# Swapping side chains in an antibody against a bacterial flavoprotein domain

The starting design is an antibody Fv set against a bacterial flavoprotein domain-containing protein. All structures and binding effects here are computed, not measured.

Target: MRFDKFSFGFLQIDGSTYEHDVVIDHGEIRKRKKRPLSVEEDIPWKCHRLVVGTGAYGKLPVMKEVRRKAERHKVKLVILPTIKAIKALQQGSEDTNAILHVTC

Starting design: VH: EVQLLESGGGLVQPGGSLRLSCAASGFTVSKYIMGWVRQAPGKGLEWVSSIYGKRGITYYADSVKGRFTISRDNSKNTLYLQMNSLRAEDTAVYYCAKRLGKNSDDYGLYWGQGTLVTVSS VL: DIQMTQSPSSLSASVGDRVTITCRASQYLLNGVNWYQQKPGKAPKLLIYSATSLESGVPSRFSGSGSGTDFTLTISSLQPEDFATYYCQQEVLPAFTFGQGTKVEIK

In silico complex, binder last:
Amino acid sequence: MRFDKFSFGFLQIDGSTYEHDVVIDHGEIRKRKKRPLSVEEDIPWKCHRLVVGTGAYGKLPVMKEVRRKAERHKVKLVILPTIKAIKALQQGSEDTNAILHVTC
Amino acid sequence: EVQLLESGGGLVQPGGSLRLSCAASGFTVSKYIMGWVRQAPGKGLEWVSSIYGKRGITYYADSVKGRFTISRDNSKNTLYLQMNSLRAEDTAVYYCAKRLGKNSDDYGLYWGQGTLVTVSS
Amino acid sequence: DIQMTQSPSSLSASVGDRVTITCRASQYLLNGVNWYQQKPGKAPKLLIYSATSLESGVPSRFSGSGSGTDFTLTISSLQPEDFATYYCQQEVLPAFTFGQGTKVEIK
């Protein structure tokens, strides 16, 4: 998986442009609605590591229950501003899922 | 074809006000990050303000915060910069800019021609 | 905010010379840097976007390189029409932050 570009409001992965938040689940990309991250959402827990990109300014709220659930499932939760989340994903992606917020 | 046409520049005294306009055609201003960039005589490019999204979320450089207001009129497809409490250091050419990025291969800023604001006694 | 530090502030070169201009960002940008050319009295013109991509209609003597925090604009064989000021600009945030500019003068 190649991250070609990130800019405020959009993301380019493997030549495809996404003008919305994305979920990366075992290399498959799907849309998520722009909202705080909570356990009510279909979070891709079946991984050793979940990388959450919190937006260009790092302002996406991640609810406390998400952190607790990650601990219970022994998933390493990495929360970073989206540009730094992409850096982390490029440095290694073995058994890694991601949730990337593309605006604030 | 995309076009940006700035207007409203001129000579104004310190403490005065001006409103700049940027008439846009060939695209819908509310669908893009729009902004103002200025350049003082003999100086570099300085970002001033941006506006984004359906709700019109605004961003300002510290040097203009509290004095300048970016806005738009979607029915006229026009971007505005209201400049209050003007100072000599606000003297510059003001460019309207549109972030390119609708296509995966077309990023960067598209620029208007600029309008000169001179703040002088 | 992201700061963009451009070097050098000015340079003089001869037609045919290879010219290199650098830009350092205060934070990681991936490839979120654009390069502009500006001639006196004109609006800036986009040369390079996404650090390395050549804008349509720009001569192939212009190229961009780098990623992360360090970026370079290269003119492989300077031409008389390349006398201008060059700016790098980050496009990760909605603030259109620019480098200080590099004035290229032809001897």
């Amino acid at each position: 998986m190649r991250f070609d570009k990130f800019s405020f409001g959009f993301l380019q992965i493997d030549g495809s442009t996404y003008e919305h938040d994305v979920v990366i689940d075992h290399g498959e990309i799907r849309k998520r609605k722009k909202r705080p991250l909570s356990v009510e959402e279909d979070i891709p827990w079946k991984c050793h590591r979940l990388v959450v990109g919190t937006g260009a300014y790092g302002k996406l709220p991640v609810m406390k229950e998400v952190r607790r659930k990650a601990e219970r499932h022994k998933v390493k939760l990495v929360i970073l501003p989206t540009i730094k989340a992409i850096k982390a994903l490029q440095q290694g992606s073995e058994d890694t899922n991601a949730i990337l917020h593309v605006t604030c | 074809e995309v076009q940006l046409l700035e207007s409203g520049g001129g000579l104004v005294q310190p403490g005065g006000s001006l409103r700049l306009s940027c008439a846009a055609s060939g695209f819908t201003v509310s669908k893009y990050i729009m902004g103002w960039v200025r350049q003082a005589p003999g100086k570099g490019l300085e970002w001033v303000s941006s506006i984004y999204g359906k709700r019109g979320i605004t961003y300002y450089a510290d040097s203009v915060k509290g004095r300048f207001t970016i806005s738009r009129d979607n029915s006229k497809n026009t971007l505005y910069l209201q400049m209050n409490s003007l100072r000599a250091e606000d003297t510059a050419v003001y460019y309207c800019a549109k972030r390119l990025g609708k296509n995966s291969d077309d990023y960067g800023l598209y620029w208007g021609q600029g309008t000169l604001v001179t703040v002088s006694s | 905010d992201i700061q963009m530090t451009q070097s050098p502030s000015s340079l003089s070169a001869s037609v045919g010379d290879r010219v290199t201009i650098t830009c350092r960002a205060s934070q990681y940008l991936l490839n979120g840097v654009n390069w502009y050319q500006q001639k006196p009295g004109k609006a800036p013109k986009l040369l390079i976007y996404s650090a390395t991509s050549l804008e349509s209609g720009v001569p192939s003597r212009f190229s961009g390189s780098g990623s992360g925090t360090d970026f370079t604009l290269t003119i492989s064989s300077l031409q008389p029409e390349d006398f201008a000021t060059y700016y790098c600009q980050q496009e990760v945030l909605p603030a259109f932050t620019f480098g200080q500019g590099t004035k290229v003068e032809i001897k």

H: and L: mark the binder's heavy and light chains, each numbered sequentially. Unprefixed residues belong to the target.

The Fv sits across the target's D4–F10 stretch. H:I33, H:Y52, L:V92 and L:P94 gather around F8, while H:Y59, L:L93 and L:P94 meet Y57. H:R99 hydrogen-bonds to S7 and the F8 backbone, and CDR-L1 reaches the helix bearing I83, K87 and Q90.

Each candidate is compared with the parent sequence, the best design so far.

## L:Y28H

L:Y28, in CDR-L1, rests against I83 and K87 and hydrogen-bonds to Q90. Does histidine push predicted affinity up or down?

Result: Down. Histidine keeps only K87, while L:L30 picks up I83 and I86. The smaller ring probably covers the helix less well.

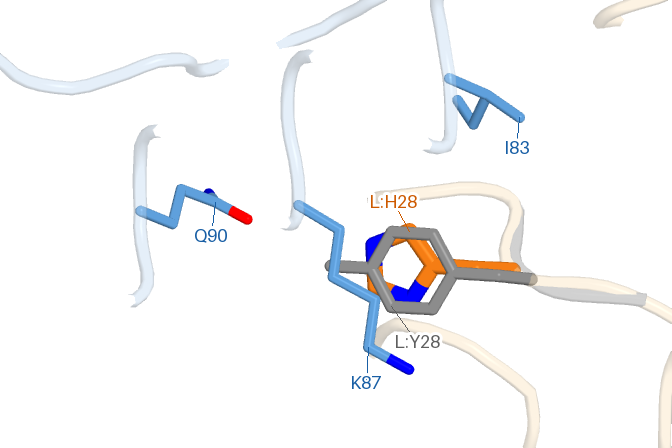
L:Y28H beside I83, K87 and Q90, with the old side chain gray, the new one orange and target residues blue. Only one of the repeated predictions is pictured each time, with dashes for its possible hydrogen bonds; only those that persist from model to model count as bonds in the text.

## H:S104R + L:L93E

H:S104, in CDR-H3, has no lasting target contact; L:L93, in CDR-L3, lies against A56 and Y57. Before ordering this candidate, would you expect better or worse binding?

Result: Worse; predicted binding drops. The arginine finds no steady partner. The glutamate keeps Y57 but loses A56, though L:E91 gains a backbone hydrogen bond with F8. A charge may suit this nonpolar patch poorly, but neither swap is tested alone.

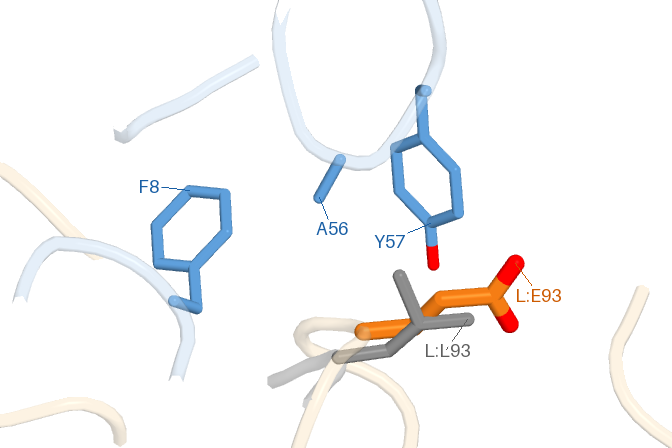
L:L93E with F8, A56 and Y57.

## H:G101H + L:P94W

H:G101, in CDR-H3, grazes E19; L:P94, in CDR-L3, nestles against F8 and Y57. True or false: these swaps weaken binding.

Result: True, predicted binding is far weaker, and no reliable pose emerges. Glycine permits unusual backbone angles and proline restricts them, so either bulky replacement could distort its loop.

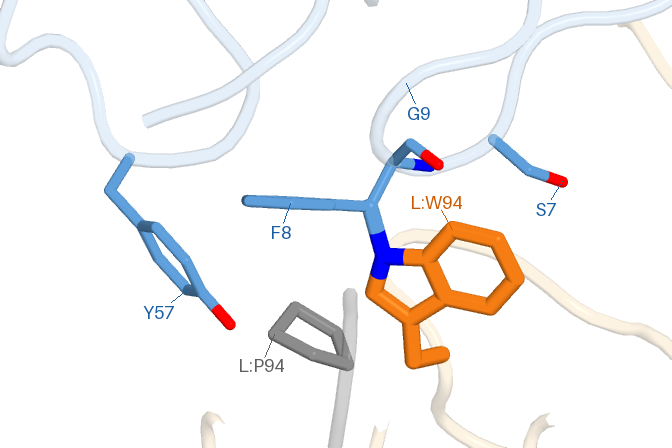
L:P94W with S7, F8, G9 and Y57.

## L:Y28A + L:V92Q

L:Y28 contacts I83, K87 and Q90. L:V92, in CDR-L3, leans on F6 and pairs backbones with F8. True or false: these swaps favor binding.

Result: False; they are predicted to disfavor it strongly, and the binder cannot be placed with confidence. Losing the ring at the helix, putting an amide against F6, or both could be responsible.

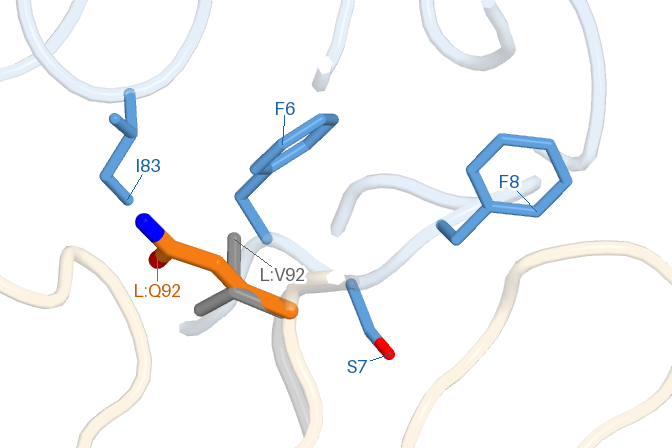
L:V92Q, overlaid on the parent's pose, with F6, S7, F8 and I83.

## L:L30I + L:E91H

L:L30, in CDR-L1, lies against K5; L:E91, in CDR-L3, makes a backbone hydrogen bond to S7. Where does this candidate land relative to the parent sequence?

Result: Far below it in predicted binding, with no trustworthy pose. Removing an acid near the positive K5 may hurt, as may isoleucine's different branching.

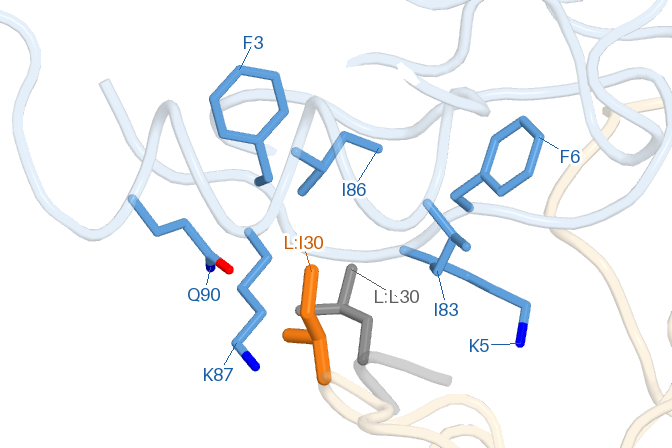
L:L30I, overlaid on the parent's pose, with F3, K5, F6, I83, I86, K87 and Q90.

## L:E91D

L:E91 holds S7 through a backbone hydrogen bond. Does a shorter acid move predicted affinity up or down?

Result: Up, and this candidate becomes the parent sequence. Aspartate keeps the S7 bond and adds a salt bridge with K5, while H:Y107 gains a hydrogen bond to Q12. The shorter side chain probably positions its charge better for the lysine.

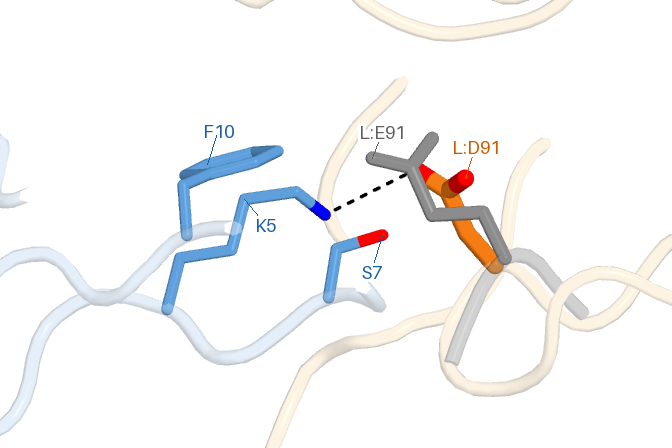
L:E91D with K5, S7 and F10.

## H:I57S

H:I57, in CDR-H2, only brushes C104. If you ordered the serine variant, should you expect better or worse binding?

Result: Neither; the prediction is about the same, so the parent stays. Serine makes no lasting contact, suggesting that this peripheral position contributes little.

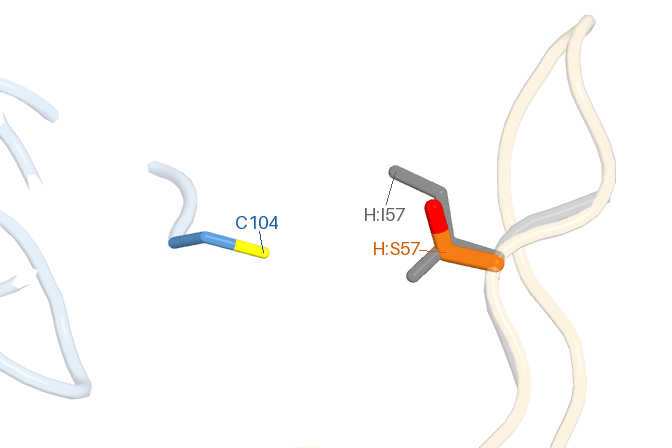
H:I57S beside C104.

## L:A95E

L:A95, in CDR-L3, just reaches Y57. True or false: glutamate here makes a weaker binder.

Result: False; predicted binding barely shifts, and the swap is not kept. Glutamate lies against Y57 and hydrogen-bonds to it, while L:V92 loses a contact with I83. The new bond may only repay the cost of drawing a charge out of water.

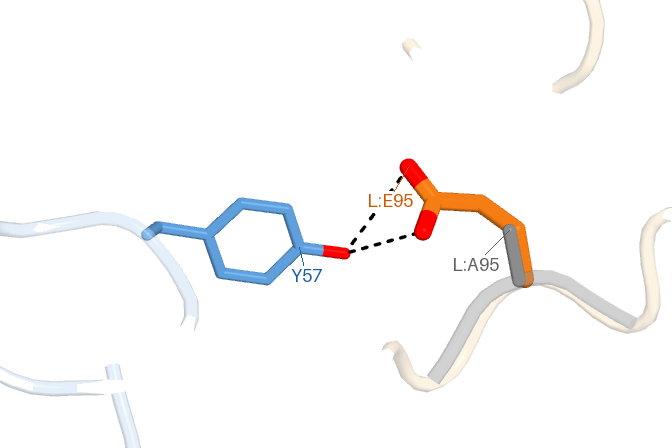
L:A95E beside Y57.

## H:Y107M

H:Y107, in CDR-H3, covers K5 and F10 and hydrogen-bonds to Q12. True or false: methionine would favor binding.

Result: False; computed binding is essentially unaffected, and the parent stands. Methionine retains only F10. The L:D91 salt bridge, H:R99's bond to F8 and L:V92's contact with I83 also disappear. The contacts do not explain why this costs so little, but tyrosine appears dispensable.

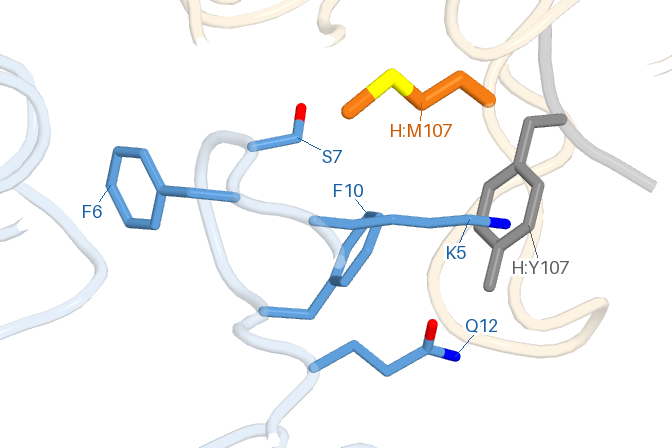
H:Y107M with K5, F6, S7, F10 and Q12.

## H:Y52F + H:D105G + H:Y107A + L:A95E

H:Y52, in CDR-H2, meets F8 and T103, while H:D105, in CDR-H3, has no steady partner. H:Y107 contacts K5, F10 and Q12, and L:A95 skims Y57. Where does this combination land?

Result: Above the parent in predicted binding, so all four swaps carry forward. H:F52 keeps F8 alone, H:G105 has no stable contact, H:A107 grazes K5 and L:E95 grazes Y57. H:R99 and L:D91 both lose their bonds to S7. These thinner contacts do not explain the gain. A trimmed CDR-H3 may settle more easily, but no single swap can be credited.

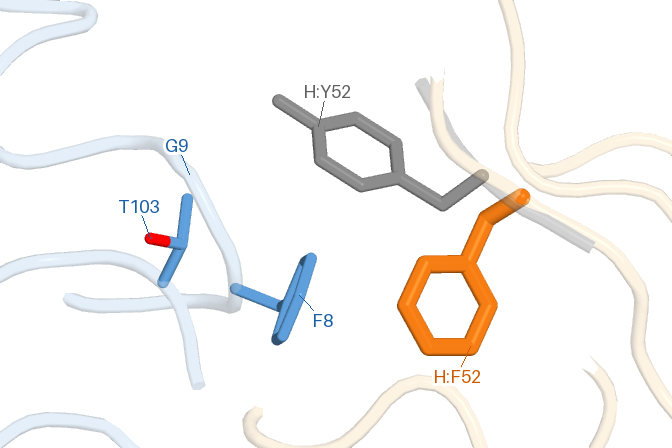
H:Y52F with F8, G9 and T103.

## L:Y28F + L:L29Y + L:D91E + L:P94F

L:Y28 contacts I83, K87 and Q90, and its neighbor L:L29 brushes I83. L:D91 forms the salt bridge with K5, and L:P94 sits against F8 and Y57. Do these swaps push predicted affinity up or down?

Result: Sharply down, with no dependable pose. Reversing the helpful aspartate swap probably contributes, and the added rings at L:29 and L:94 could crowd their loops. The effects cannot be separated.

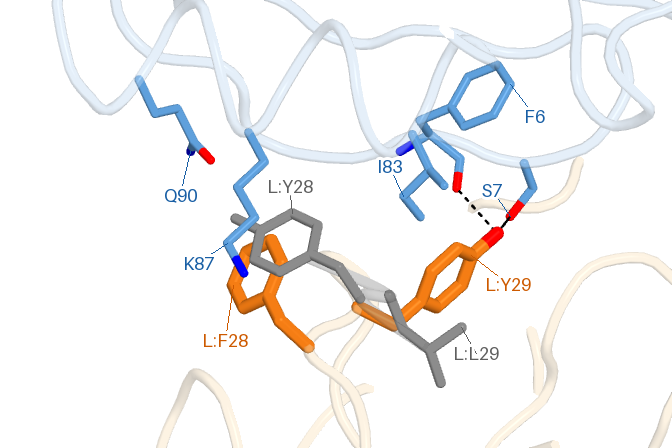
L:Y28F + L:L29Y with F6, S7, I83, K87 and Q90.

## L:E95L

L:E95 makes only glancing contact with Y57. Weighing an order for the leucine variant, would you expect better or worse binding?

Result: Much worse; predicted binding drops steeply. Leucine also just grazes Y57, so the contacts offer no explanation. Since alanine and glutamate perform alike in an earlier parent, the problem may be leucine's nonpolar bulk more than the lost charge.

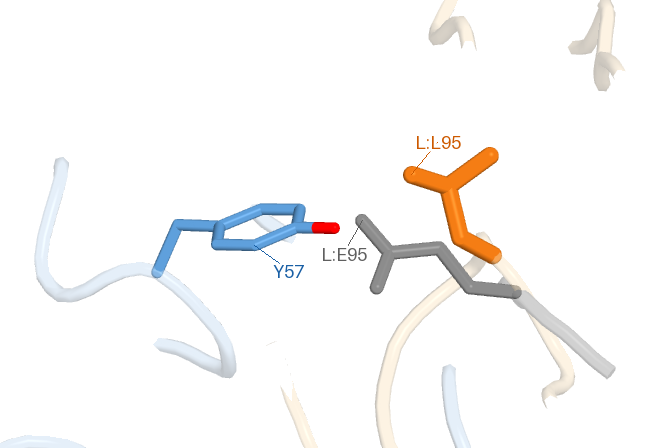
L:E95L beside Y57.

## L:L30I

In the current parent, L:L30 lies against F3 and K5. True or false: isoleucine alone weakens binding.

Result: True, predicted binding is weaker. Isoleucine trades those partners for I83 and I86. Branching next to the backbone may suit this loop poorly, which could also account for part of the drop with L:L30I + L:E91H.

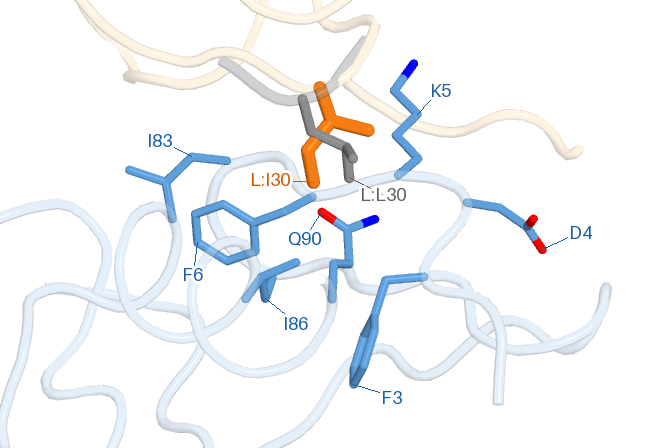
L:L30I with F3, D4, K5, F6, I83, I86 and Q90.

## H:I33L + L:V33L

H:I33, in CDR-H1, presses on F8; L:V33, in CDR-L1, has no sustained target contact. True or false: two leucines would favor binding.

Result: True, as modelled, and both join the parent sequence. Neither leucine steadily touches the target, but H:F52 gains G9 and T103, and H:Y59 gains F8. Meanwhile L:Y28 loses its Q90 bond and L:L30 leaves K5. The benefit is probably indirect, through resettled loops, and could come from either swap.

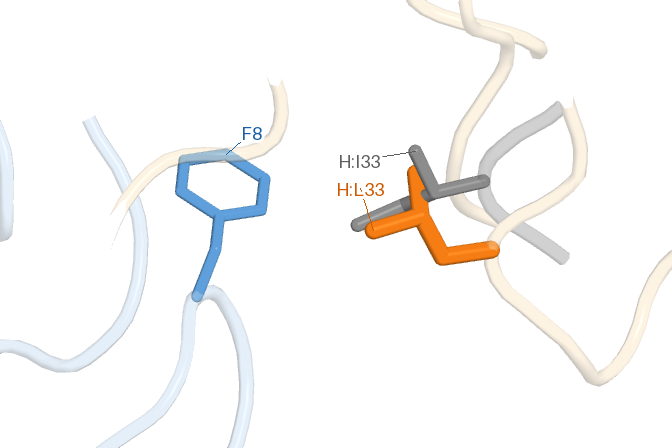
H:I33L beside F8.

## H:G105F + L:D91N

H:G105 now lightly touches K5, F10 and Q12. L:D91 has its K5 salt bridge and a backbone hydrogen bond to S7. Where does this candidate land?

Result: Far below the parent in predicted binding, so it is set aside. Asparagine loses both interactions and merely skims F6, S7 and F8. H:F105, L:L30 and L:S50 lie against K5, while H:F52 loses G9, H:Y59 loses F8 and H:A107 loses F10. Neutralizing the acid and crowding CDR-H3 are both plausible causes.

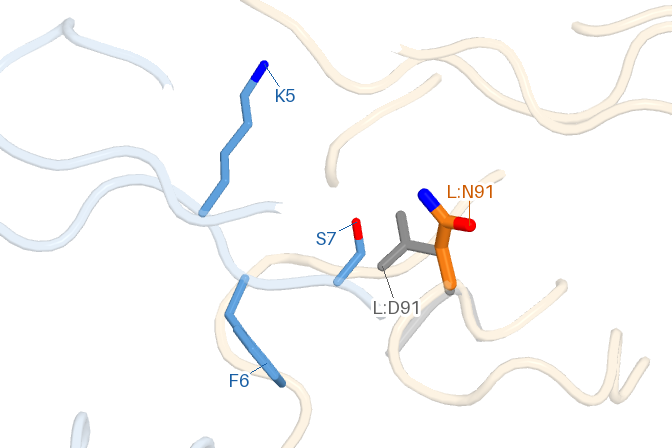
L:D91N with K5, F6 and S7.

## The final design

The best design overall carries H:I33L + H:Y52F + H:D105G + H:Y107A + L:V33L + L:E91D + L:A95E. It is predicted to bind far better than the start, with a confidently modelled interface.

Final design: VH: EVQLLESGGGLVQPGGSLRLSCAASGFTVSKYLMGWVRQAPGKGLEWVSSIFGKRGITYYADSVKGRFTISRDNSKNTLYLQMNSLRAEDTAVYYCAKRLGKNSGDAGLYWGQGTLVTVSS VL: DIQMTQSPSSLSASVGDRVTITCRASQYLLNGLNWYQQKPGKAPKLLIYSATSLESGVPSRFSGSGSGTDFTLTISSLQPEDFATYYCQQDVLPEFTFGQGTKVEIK

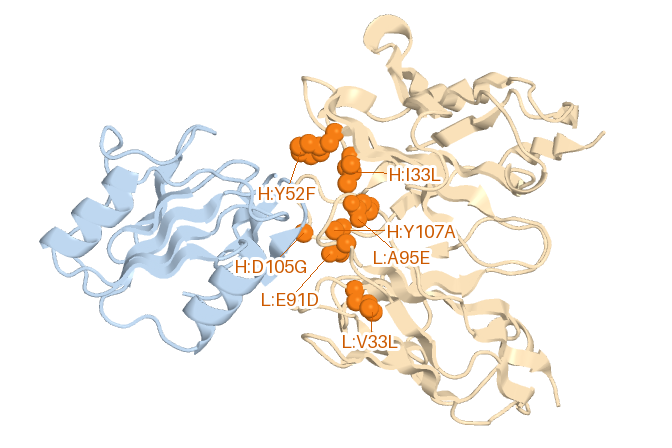
The whole final complex, with the target pale blue, the binder pale orange and side chains that differ from the start as orange spheres.

## What this target wants

Along the target's D4–F10 stretch, the predictions favor well-placed polar partners. The clearest is a short acid at L:91 facing K5, the only swap to improve predicted binding alone. L:S50 also hydrogen-bonds to K5, L:N31 to the D4 backbone, and H:R99 to S7 and the F8 backbone, though these three are never varied.

Around F6, F8 and Y57, the favored designs offer aromatic and nonpolar surfaces: H:F52, H:Y59, L:V92, L:L93 and L:P94. At the helix, the predictions prefer tyrosine at L:28, apparently more for its ring than its Q90 bond, and leucine at L:30. H:57 tolerates serine, H:107 needs no ring, and L:95 accepts alanine or glutamate.

The predictions argue against histidine at L:28, isoleucine at L:30 and leucine at L:95. With less certainty, because the swaps come in groups, they also discourage removing the acid at L:91, polar side chains at L:92 or L:93, and rings in place of L:P94, H:G101 or H:G105.